Engineer: The target is an HTH cro/C1-type domain-containing protein from Aerococcaceae, possibly just one domain of it, and the binder is a nanobody, numbered sequentially along its chain.

Target: MSVVSRLRKYKGMTQTDMANHLGISLQAYWKKEKGLTPFSDREKVVVRNFFNDEFPGITIDDIFFNDKVPKVEYINSD

Starting nanobody: EVQLVESGGGVVQPGGSLRLSCVASRITEPLDTMAWYRQTPGNQRDWLATINIDGGTAYADSVKGRFTVSRDNAKNTVYLQMNSLRPEDTALYYCRDLLRNYWGQGTLVTVSS

The predicted pose of the binder on its target:
Amino acid sequence: MSVVSRLRKYKGMTQTDMANHLGISLQAYWKKEKGLTPFSDREKVVVRNFFNDEFPGITIDDIFFNDKVPKVEYINSD
Amino acid sequence: EVQLVESGGGVVQPGGSLRLSCVASRITEPLDTMAWYRQTPGNQRDWLATINIDGGTAYADSVKGRFTVSRDNAKNTVYLQMNSLRPEDTALYYCRDLLRNYWGQGTLVTVSS
């Protein structure tokens, strides 16, 4: 499960909610969350700014490039 | 730099309604994704609603069905319509530019009998 998906679920948001949040279609968002297409730079910034409230200091790398970092427990996942 | 100014706050009885406005100035580009938050003393700001440039919206569960966010791009303004207000909605309400991470100064809403 991607970091973006975990963060979205932590806030109780649907994929449709996130798609509207980013200004893209549900299908486009679904593909990006699954890793089939990349998030744009604008989308990464909006996501980081949104989740920074609950995770102060969270970076774009933490959210979008976490597959190159060992699992850490500072992200509240189930 | 973009300047955000909220207005429309005030005192209202339980069950009442208010419409908040957030006017943006010093803009060189259309407003992107905008959001509303609220804050009570001693607590973090809580996300309430988001509206993107195309008018798509998302809401926190606590306000779904009672609050509606809308925008008027010609006026560079975002609105929060608040219905069925309750004492627990008493807070300082902020708008936020999510892309540029700017906040307004806030407008106070007090719901009391």

Where is the site?

Analyst: It is mostly helical, covering the target's Asp17 to Ile24 and Arg42 to Asp53, with Met13 alongside. All structures and binding effects here are computed, not measured. Edited residues always belong to the binder, and the partners they touch belong to the target.

Engineer: The starting nanobody is our template, the design each mutant is built on and compared with. What about Thr33→Ser + Thr57→Gly + Arg96→Tyr + Leu98→Tyr? Thr33 hydrogen-bonds to Arg42, and Thr57's backbone to Asn20. Arg96 engages Asp53 and the Asn49 backbone, while Leu98 lies against Val46 and Phe50, its backbone bonded to Asn49.

Analyst: Predicted binding is far weaker, and no reliable pose emerges. Tyrosine cannot replace Arg96's salt bridge and may crowd position 98, but these edits cannot be judged separately.

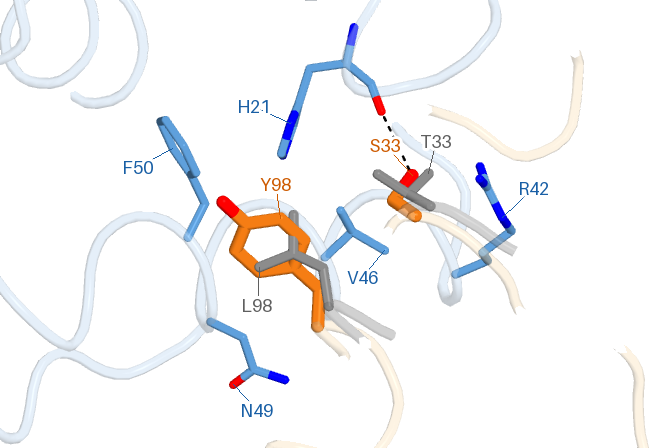
Leu98→Tyr and Thr33→Ser near the target's Arg42, Val46 and Phe50, with old side chains gray, new ones orange and target residues blue. Only one of the repeated predictions is pictured each time, with dashes for its possible hydrogen bonds; the text goes by what most predictions agree on, which may be fewer bonds.

Engineer: And Thr33→Asn + Thr50→Tyr + Thr57→Tyr + Arg96→Tyr? The newcomer here, Thr50 in CDR2, rests against His21 and hydrogen-bonds to it.

Analyst: This mutant has much weaker predicted binding and no dependable placement. Large rings may not fit where the threonines sit, and the charge facing Asp53 is again missing.

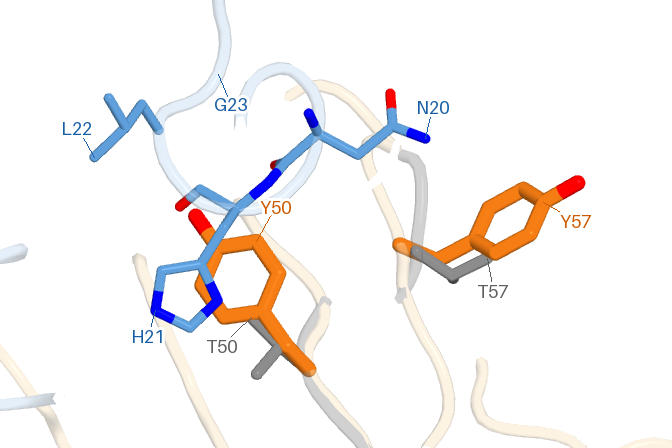
Thr50→Tyr and Thr57→Tyr laid onto the template's pose, near the target's Asn20 and His21.

Engineer: How about Asp32→Asn + Asp54→Thr? Asp32 in CDR1 forms a salt bridge with Arg42, and Asp54 in CDR2 only grazes Gly23.

Analyst: Predicted binding is weaker. The nanobody docks differently, with Asn32 hydrogen-bonding to Asn66 and Thr54 finding no lasting partner. Losing the charge that holds Arg42 is a plausible cause, though both edits remove an acid.

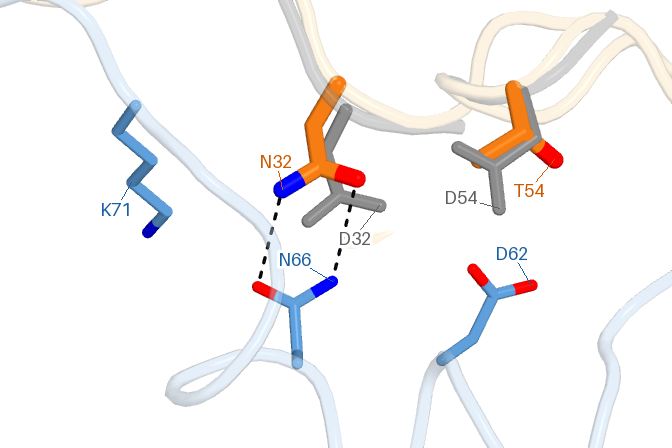
Asp32→Asn and Asp54→Thr, with the old binder laid onto the new pose, near the target's Asp62, Asn66 and Lys71.

Engineer: What does Gly56→Ser do? That CDR2 glycine just brushes Asn20.

Analyst: It makes predicted binding stronger, and this mutant becomes the template. Ser56 hydrogen-bonds to the Asn20 backbone, and the binder's Leu98 now also leans on Asn49. A small hydroxyl seems to pick up a nearby polar group without crowding the loop.

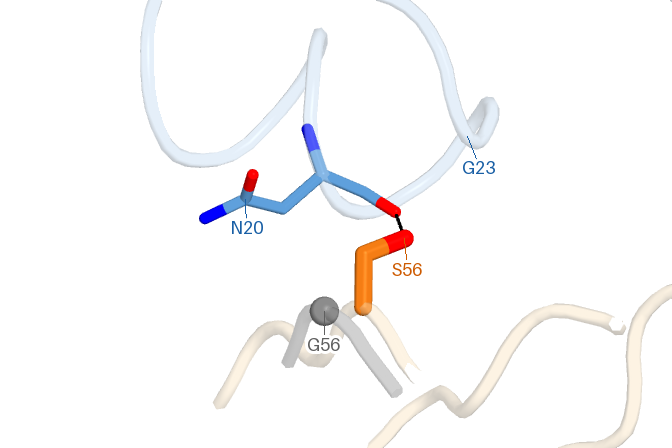
Gly56→Ser beside the target's Asn20 and Gly23.

Engineer: Consider Ile53→Leu + Ser56→Gln. Ile53 has no lasting partner, and Ser56 has that bond to the Asn20 backbone.

Analyst: Predicted binding comes out far weaker. Leu53 stays uninvolved, and Gln56 touches Asn20 without bonding. The binder's Trp47 and Leu98 gain contact with His21, but its Asn52 loses a bond to the His21 backbone, and its Asp32 and Thr33 lose packing against Arg42 and Val46. The longer side chain may displace its neighbours in this setting.

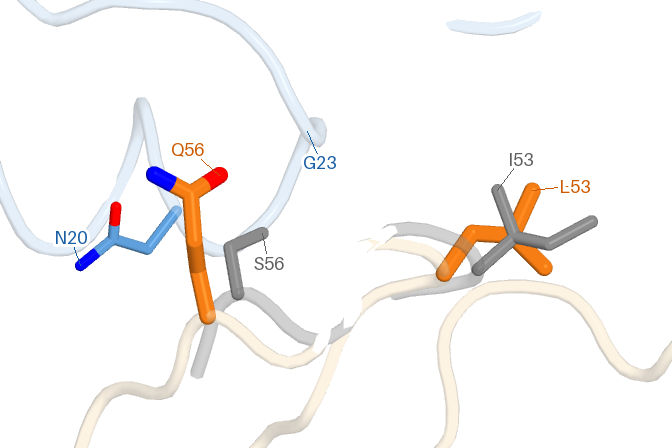
Ser56→Gln and Ile53→Leu near the target's Asn20 and Gly23.

Engineer: What about Asp32→Glu + Asn52→Gln? Asp32 pairs with Arg42. Asn52 in CDR2 sits against Gly23 and hydrogen-bonds to Arg42 and the backbone of Asn20 and His21.

Analyst: The result is much weaker predicted binding. Glu32 keeps the salt bridge, while Gln52 bonds to the backbone of His21 and Leu22. The binder's Ser56 loses its Asn20 bond and its Ala58 leaves Asp17, so the extra length probably shifts CDR2 out of register.

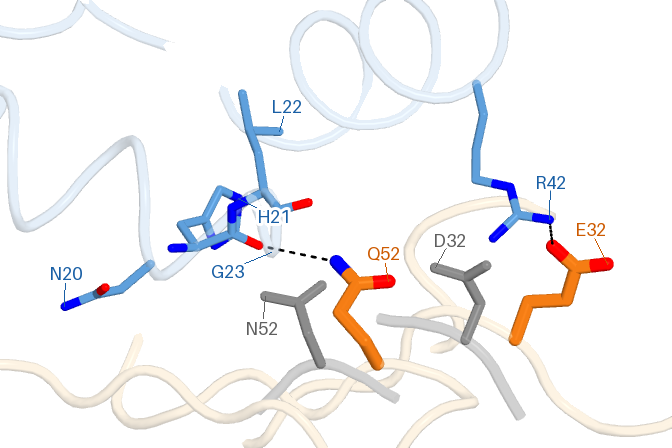
Asn52→Gln and Asp32→Glu near the target's His21, Leu22 and Arg42.

Engineer: And Asp32→Glu + Asp54→Gly + Ala58→Ser + Asn101→Asp? Besides Asp32 at Arg42 and Asp54 near Gly23, Ala58 nestles against Asp17, Asn20 and His21, and Asn101 in CDR3 touches Asn49.

Analyst: Predicted binding is far weaker, without a trustworthy pose. A hydroxyl may fit poorly in Ala58's snug spot, or a new charge may be unwelcome beside Asn49, but the cause is unresolved.

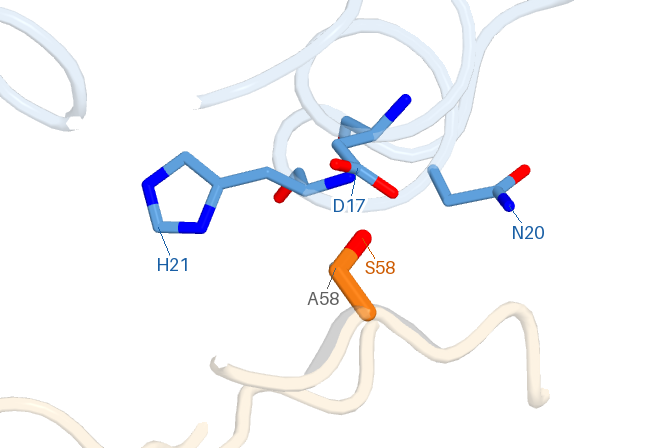
Ala58→Ser laid onto the template's pose, near the target's Asp17, Asn20 and His21.

Engineer: How does Thr57→Gly + Asn101→Ala fare? Thr57 bonds to Asn20 through its backbone, and Asn101 rests on Asn49.

Analyst: Here predicted binding is much weaker, and the complex has no settled arrangement. Glycine could still make a backbone bond, but its flexibility may loosen CDR2, while alanine offers Asn49 less surface.

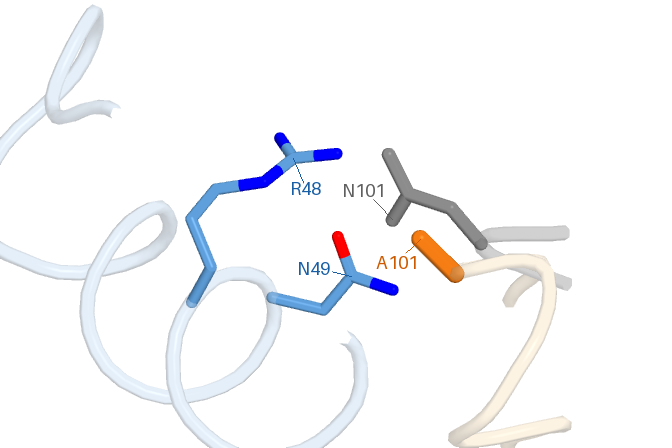
Asn101→Ala near the target's Arg48 and Asn49.

Engineer: What about Thr33→Pro? Thr33 hydrogen-bonds to Arg42 and contacts Val46.

Analyst: Proline gives weaker predicted binding. The pose changes, leaving Pro33 against Asp62. It has no hydroxyl for Arg42 and restricts the backbone, either of which could unseat CDR1.

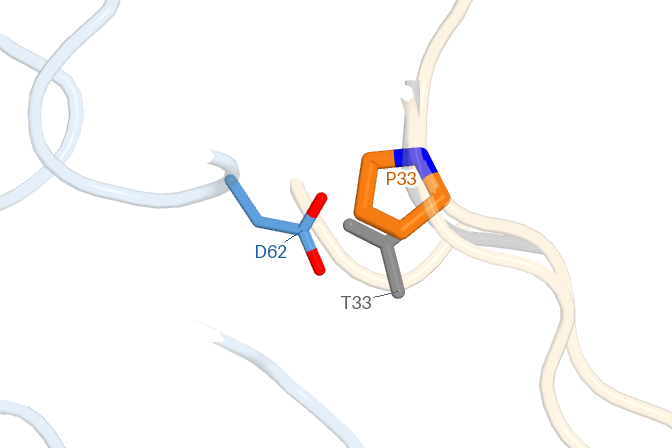
Thr33→Pro, with the old binder laid onto the new pose, near the target's Asp62.

Engineer: And Ser56→Ile, at the serine bonded to the Asn20 backbone?

Analyst: Predicted binding becomes far weaker. Ile56 touches Asn20 but its side chain cannot hydrogen-bond, and the binder's Asn52 loses its bonds to Asn20, His21 and Arg42. A branched, greasy group apparently disrupts this polar network.

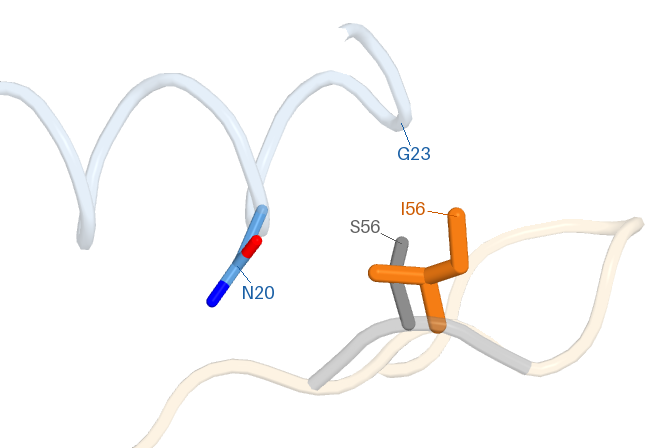
Ser56→Ile beside the target's Asn20 and Gly23.

Engineer: Take Asn52→Gly + Leu98→Tyr. Asn52 bonds to Asn20, His21 and Arg42, while Leu98 in CDR3 lies against Asn49 and Phe50 and bonds to Asn49 through its backbone.

Analyst: Predicted binding is much weaker, with no convincing pose. Glycine removes the amide that ties both parts of the site together, and tyrosine may be too large beside Phe50. Either might suffice.

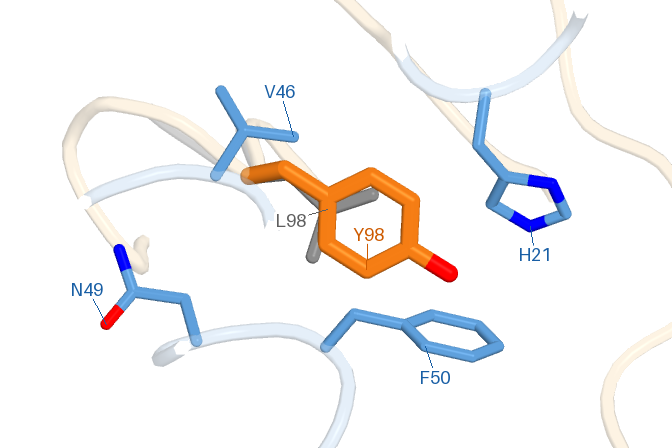
Leu98→Tyr near the target's Val46, Asn49 and Phe50.

Engineer: What about Asp32→Trp + Asn52→Asp? Both old residues engage Arg42, and Asn52 also bonds to the Asn20 and His21 backbone.

Analyst: That pair leaves predicted binding far weaker and the placement uncertain. Tryptophan gives up the salt bridge, and aspartate cannot donate hydrogen bonds to backbone carbonyls as asparagine can. Both probably contribute.

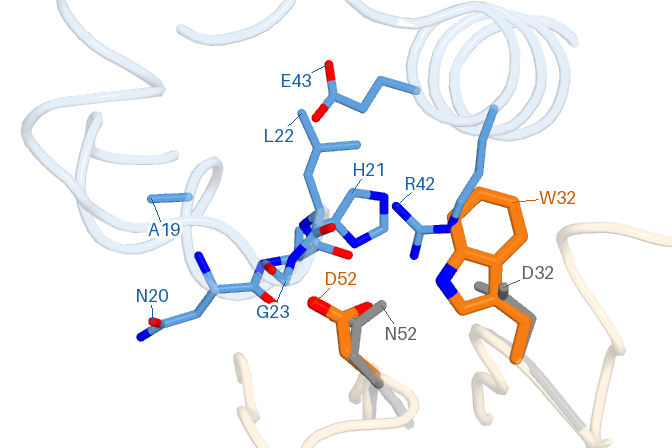
Asn52→Asp and Asp32→Trp laid onto the template's pose, near the target's Asn20, His21 and Arg42.

Engineer: And Asp32→Glu + Asn52→Gln + Ile53→Leu + Ser56→Gln? In the template, Asp32 pairs with Arg42, Asn52 bonds to Asn20, His21 and Arg42, Ile53 is free, and Ser56 bonds to Asn20.

Analyst: Predicted binding is stronger, so this is the new template, although each half was much weaker alone. Glu32 keeps the salt bridge, and Leu53 remains uninvolved. Gln52 bonds to the His21 and Leu22 backbone, Gln56 bonds to Asn20 and the Ile24 backbone, and both lie against Gly23.

The binder gives up its Tyr37 bond to Asp53, its Thr57 bond to Asn20 and its Ala58 contact with Asp17. My inference is that the glutamines need each other: lengthened together, they let CDR2 settle along the target's loop.

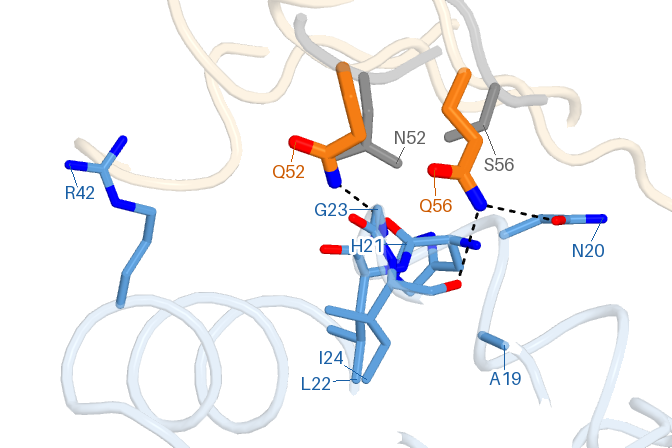
Asn52→Gln and Ser56→Gln along the target's Asn20 to Ile24.

Engineer: What happens with Gln56→Ser? Gln56 now spans Asn20, Gly23 and Ile24.

Analyst: Predicted binding turns far weaker. Ser56 only skims Asn20 and Gly23, apparently too short in this arrangement. This single edit shows that Gln56 matters here, even though serine suited the earlier loop.

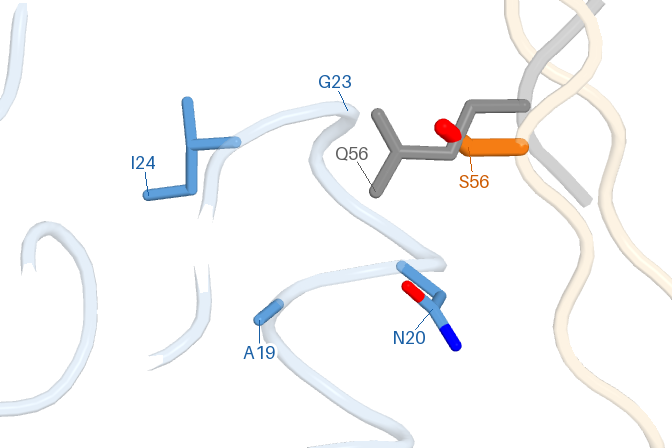
Gln56→Ser near the target's Asn20, Gly23 and Ile24.

Engineer: How about Leu99→Thr? Leu99 in CDR3 rests against Arg42 and Val45, with its backbone bonded to Asn49.

Analyst: The mutant has weaker predicted binding. Thr99 makes only glancing contact with Val45, Val46 and Asn49, and the backbone bond is gone. A hydroxyl probably suits this valine-lined patch poorly.

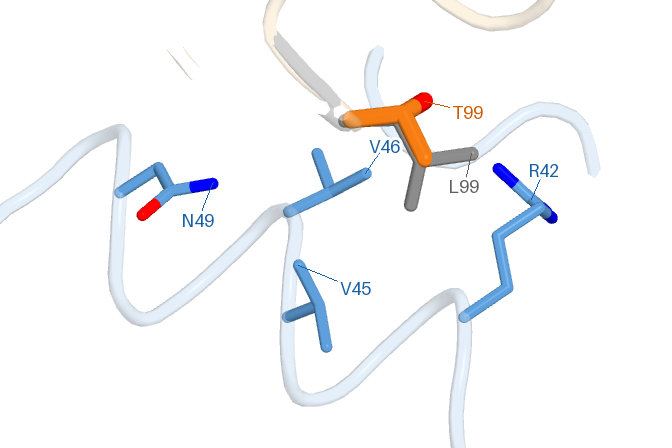
Leu99→Thr near the target's Val45, Val46 and Asn49.

Engineer: Consider Thr33→Phe + Gln52→Thr + Leu98→Val + Leu99→Phe. Thr33 touches Val46, Gln52 holds the His21 and Leu22 backbone, and the leucines cover Arg42, Val45, Asn49 and Phe50.

Analyst: Predicted binding is far weaker, and no pose is credible. The rings may crowd the helix while the shorter residues at 52 and 98 fall short of their partners, but no single edit can be blamed.

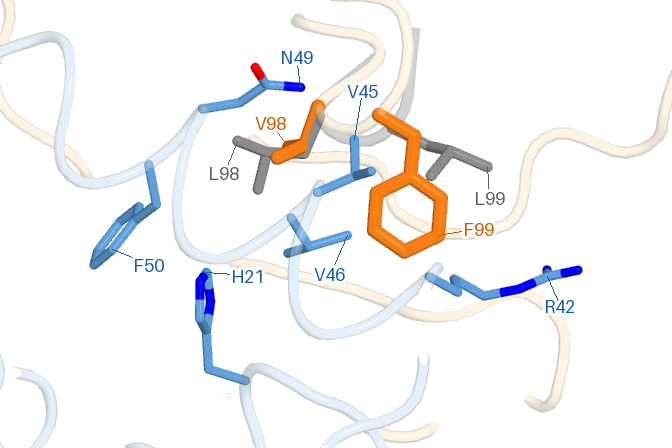
Leu99→Phe and Leu98→Val laid onto the template's pose, near the target's Val45, Asn49 and Phe50.

Engineer: And Arg96→Gly + Leu98→Phe? Arg96 holds Asp53 and the Asn49 backbone, and Leu98 sits against Asn49 and Phe50.

Analyst: Much weaker predicted binding follows, with no reliable docking. Glycine erases the salt bridge, and a ring may again be too bulky at 98. Neither position is ever edited alone, so their shares are unknown.

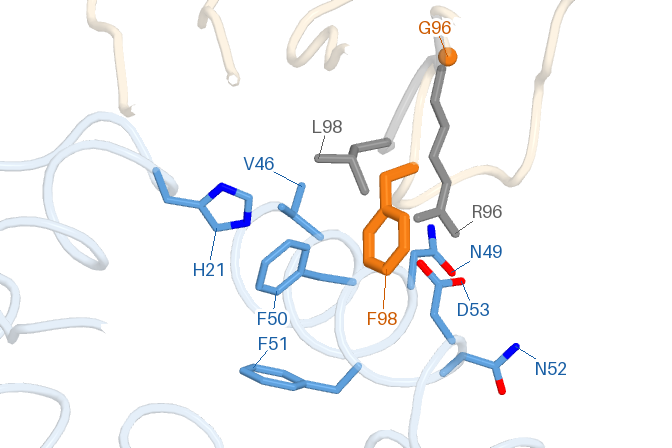
Leu98→Phe and Arg96→Gly laid onto the template's pose, near the target's Asn49, Phe50 and Asp53.

Engineer: What about Leu99→Val + Arg100→Gly? Leu99 touches Arg42 and Val45 and bonds to Asn49 through its backbone, while Arg100 has no lasting partner.

Analyst: This gives stronger predicted binding and becomes the template. Val99 keeps the backbone bond but not leucine's packing, Gly100 stays off the target, and the binder's Gln52 gains a bond to Arg42. A smaller side chain might free Arg42, or glycine might relax CDR3, but the credit cannot be divided.

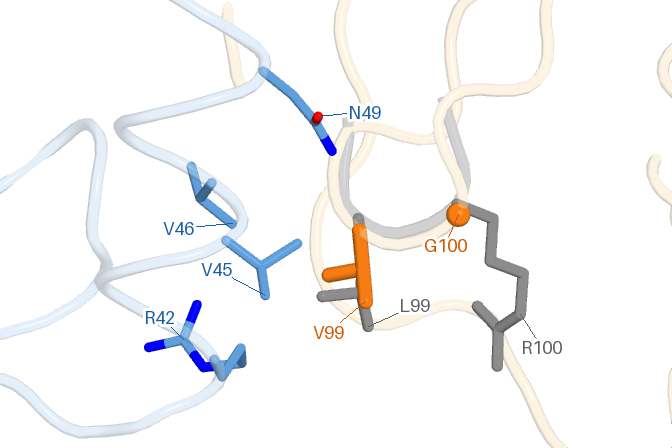
Leu99→Val and Arg100→Gly near the target's Arg42, Val45 and Asn49.

Engineer: And Val99→Ser? Valine's one steady link is that backbone bond to Asn49.

Analyst: Predicted binding is weaker. Ser99 keeps the bond, so the contacts do not explain the drop. Together with the threonine result, it suggests a preference for a nonpolar side chain.

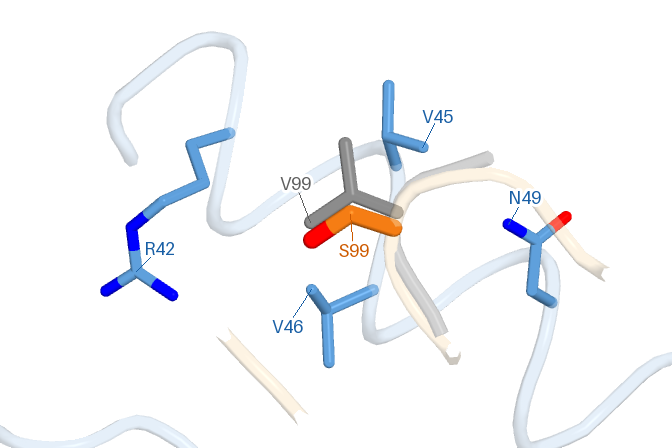
Val99→Ser near the target's Val45, Val46 and Asn49.

Engineer: Which design is best overall?

Analyst: The template carrying Asp32→Glu + Asn52→Gln + Ile53→Leu + Gly56→Gln + Leu99→Val + Arg100→Gly. Its modelled interface is confident, and its predicted binding is far stronger than the starting nanobody's.

Final nanobody: EVQLVESGGGVVQPGGSLRLSCVASRITEPLETMAWYRQTPGNQRDWLATIQLDGQTAYADSVKGRFTVSRDNAKNTVYLQMNSLRPEDTALYYCRDLVGNYWGQGTLVTVSS

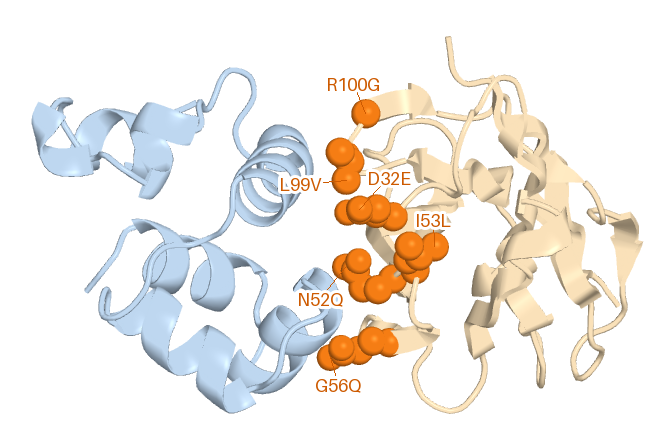
The whole final complex, with the target pale blue, the binder pale orange and side chains that differ from the start as orange spheres.

Engineer: So what does this target want from a binder?

Analyst: At the target's Arg42, the predictions favor an acid at binder position 32 and a small hydrogen-bonding threonine at 33. Along its Asn20 to Ile24, they favor glutamines at 52 and 56 together, with compact Thr50 and Ala58 against His21. In CDR3, the best design keeps Arg96 facing Asp53, Leu98 against Val46 and Phe50, and a nonpolar residue at 99, with the backbone of 98 and 99 bonded to Asn49.

The binder's framework also contributes in the final model. Trp47 covers Met13 and Phe50, Tyr37 and Gln44 bond to Asp53, and Lys64 pairs with Asp17, although the binder's Asp61 puts a like charge nearby.

The predictions argue against proline at 33, isoleucine at 56, a hydroxyl at 99, and lengthening 52 or 56 without the other. Less certainly, since those edits come in groups, they disfavor losing the charge at 32 or 96 and putting aromatic rings in place of the interface's threonines and leucines.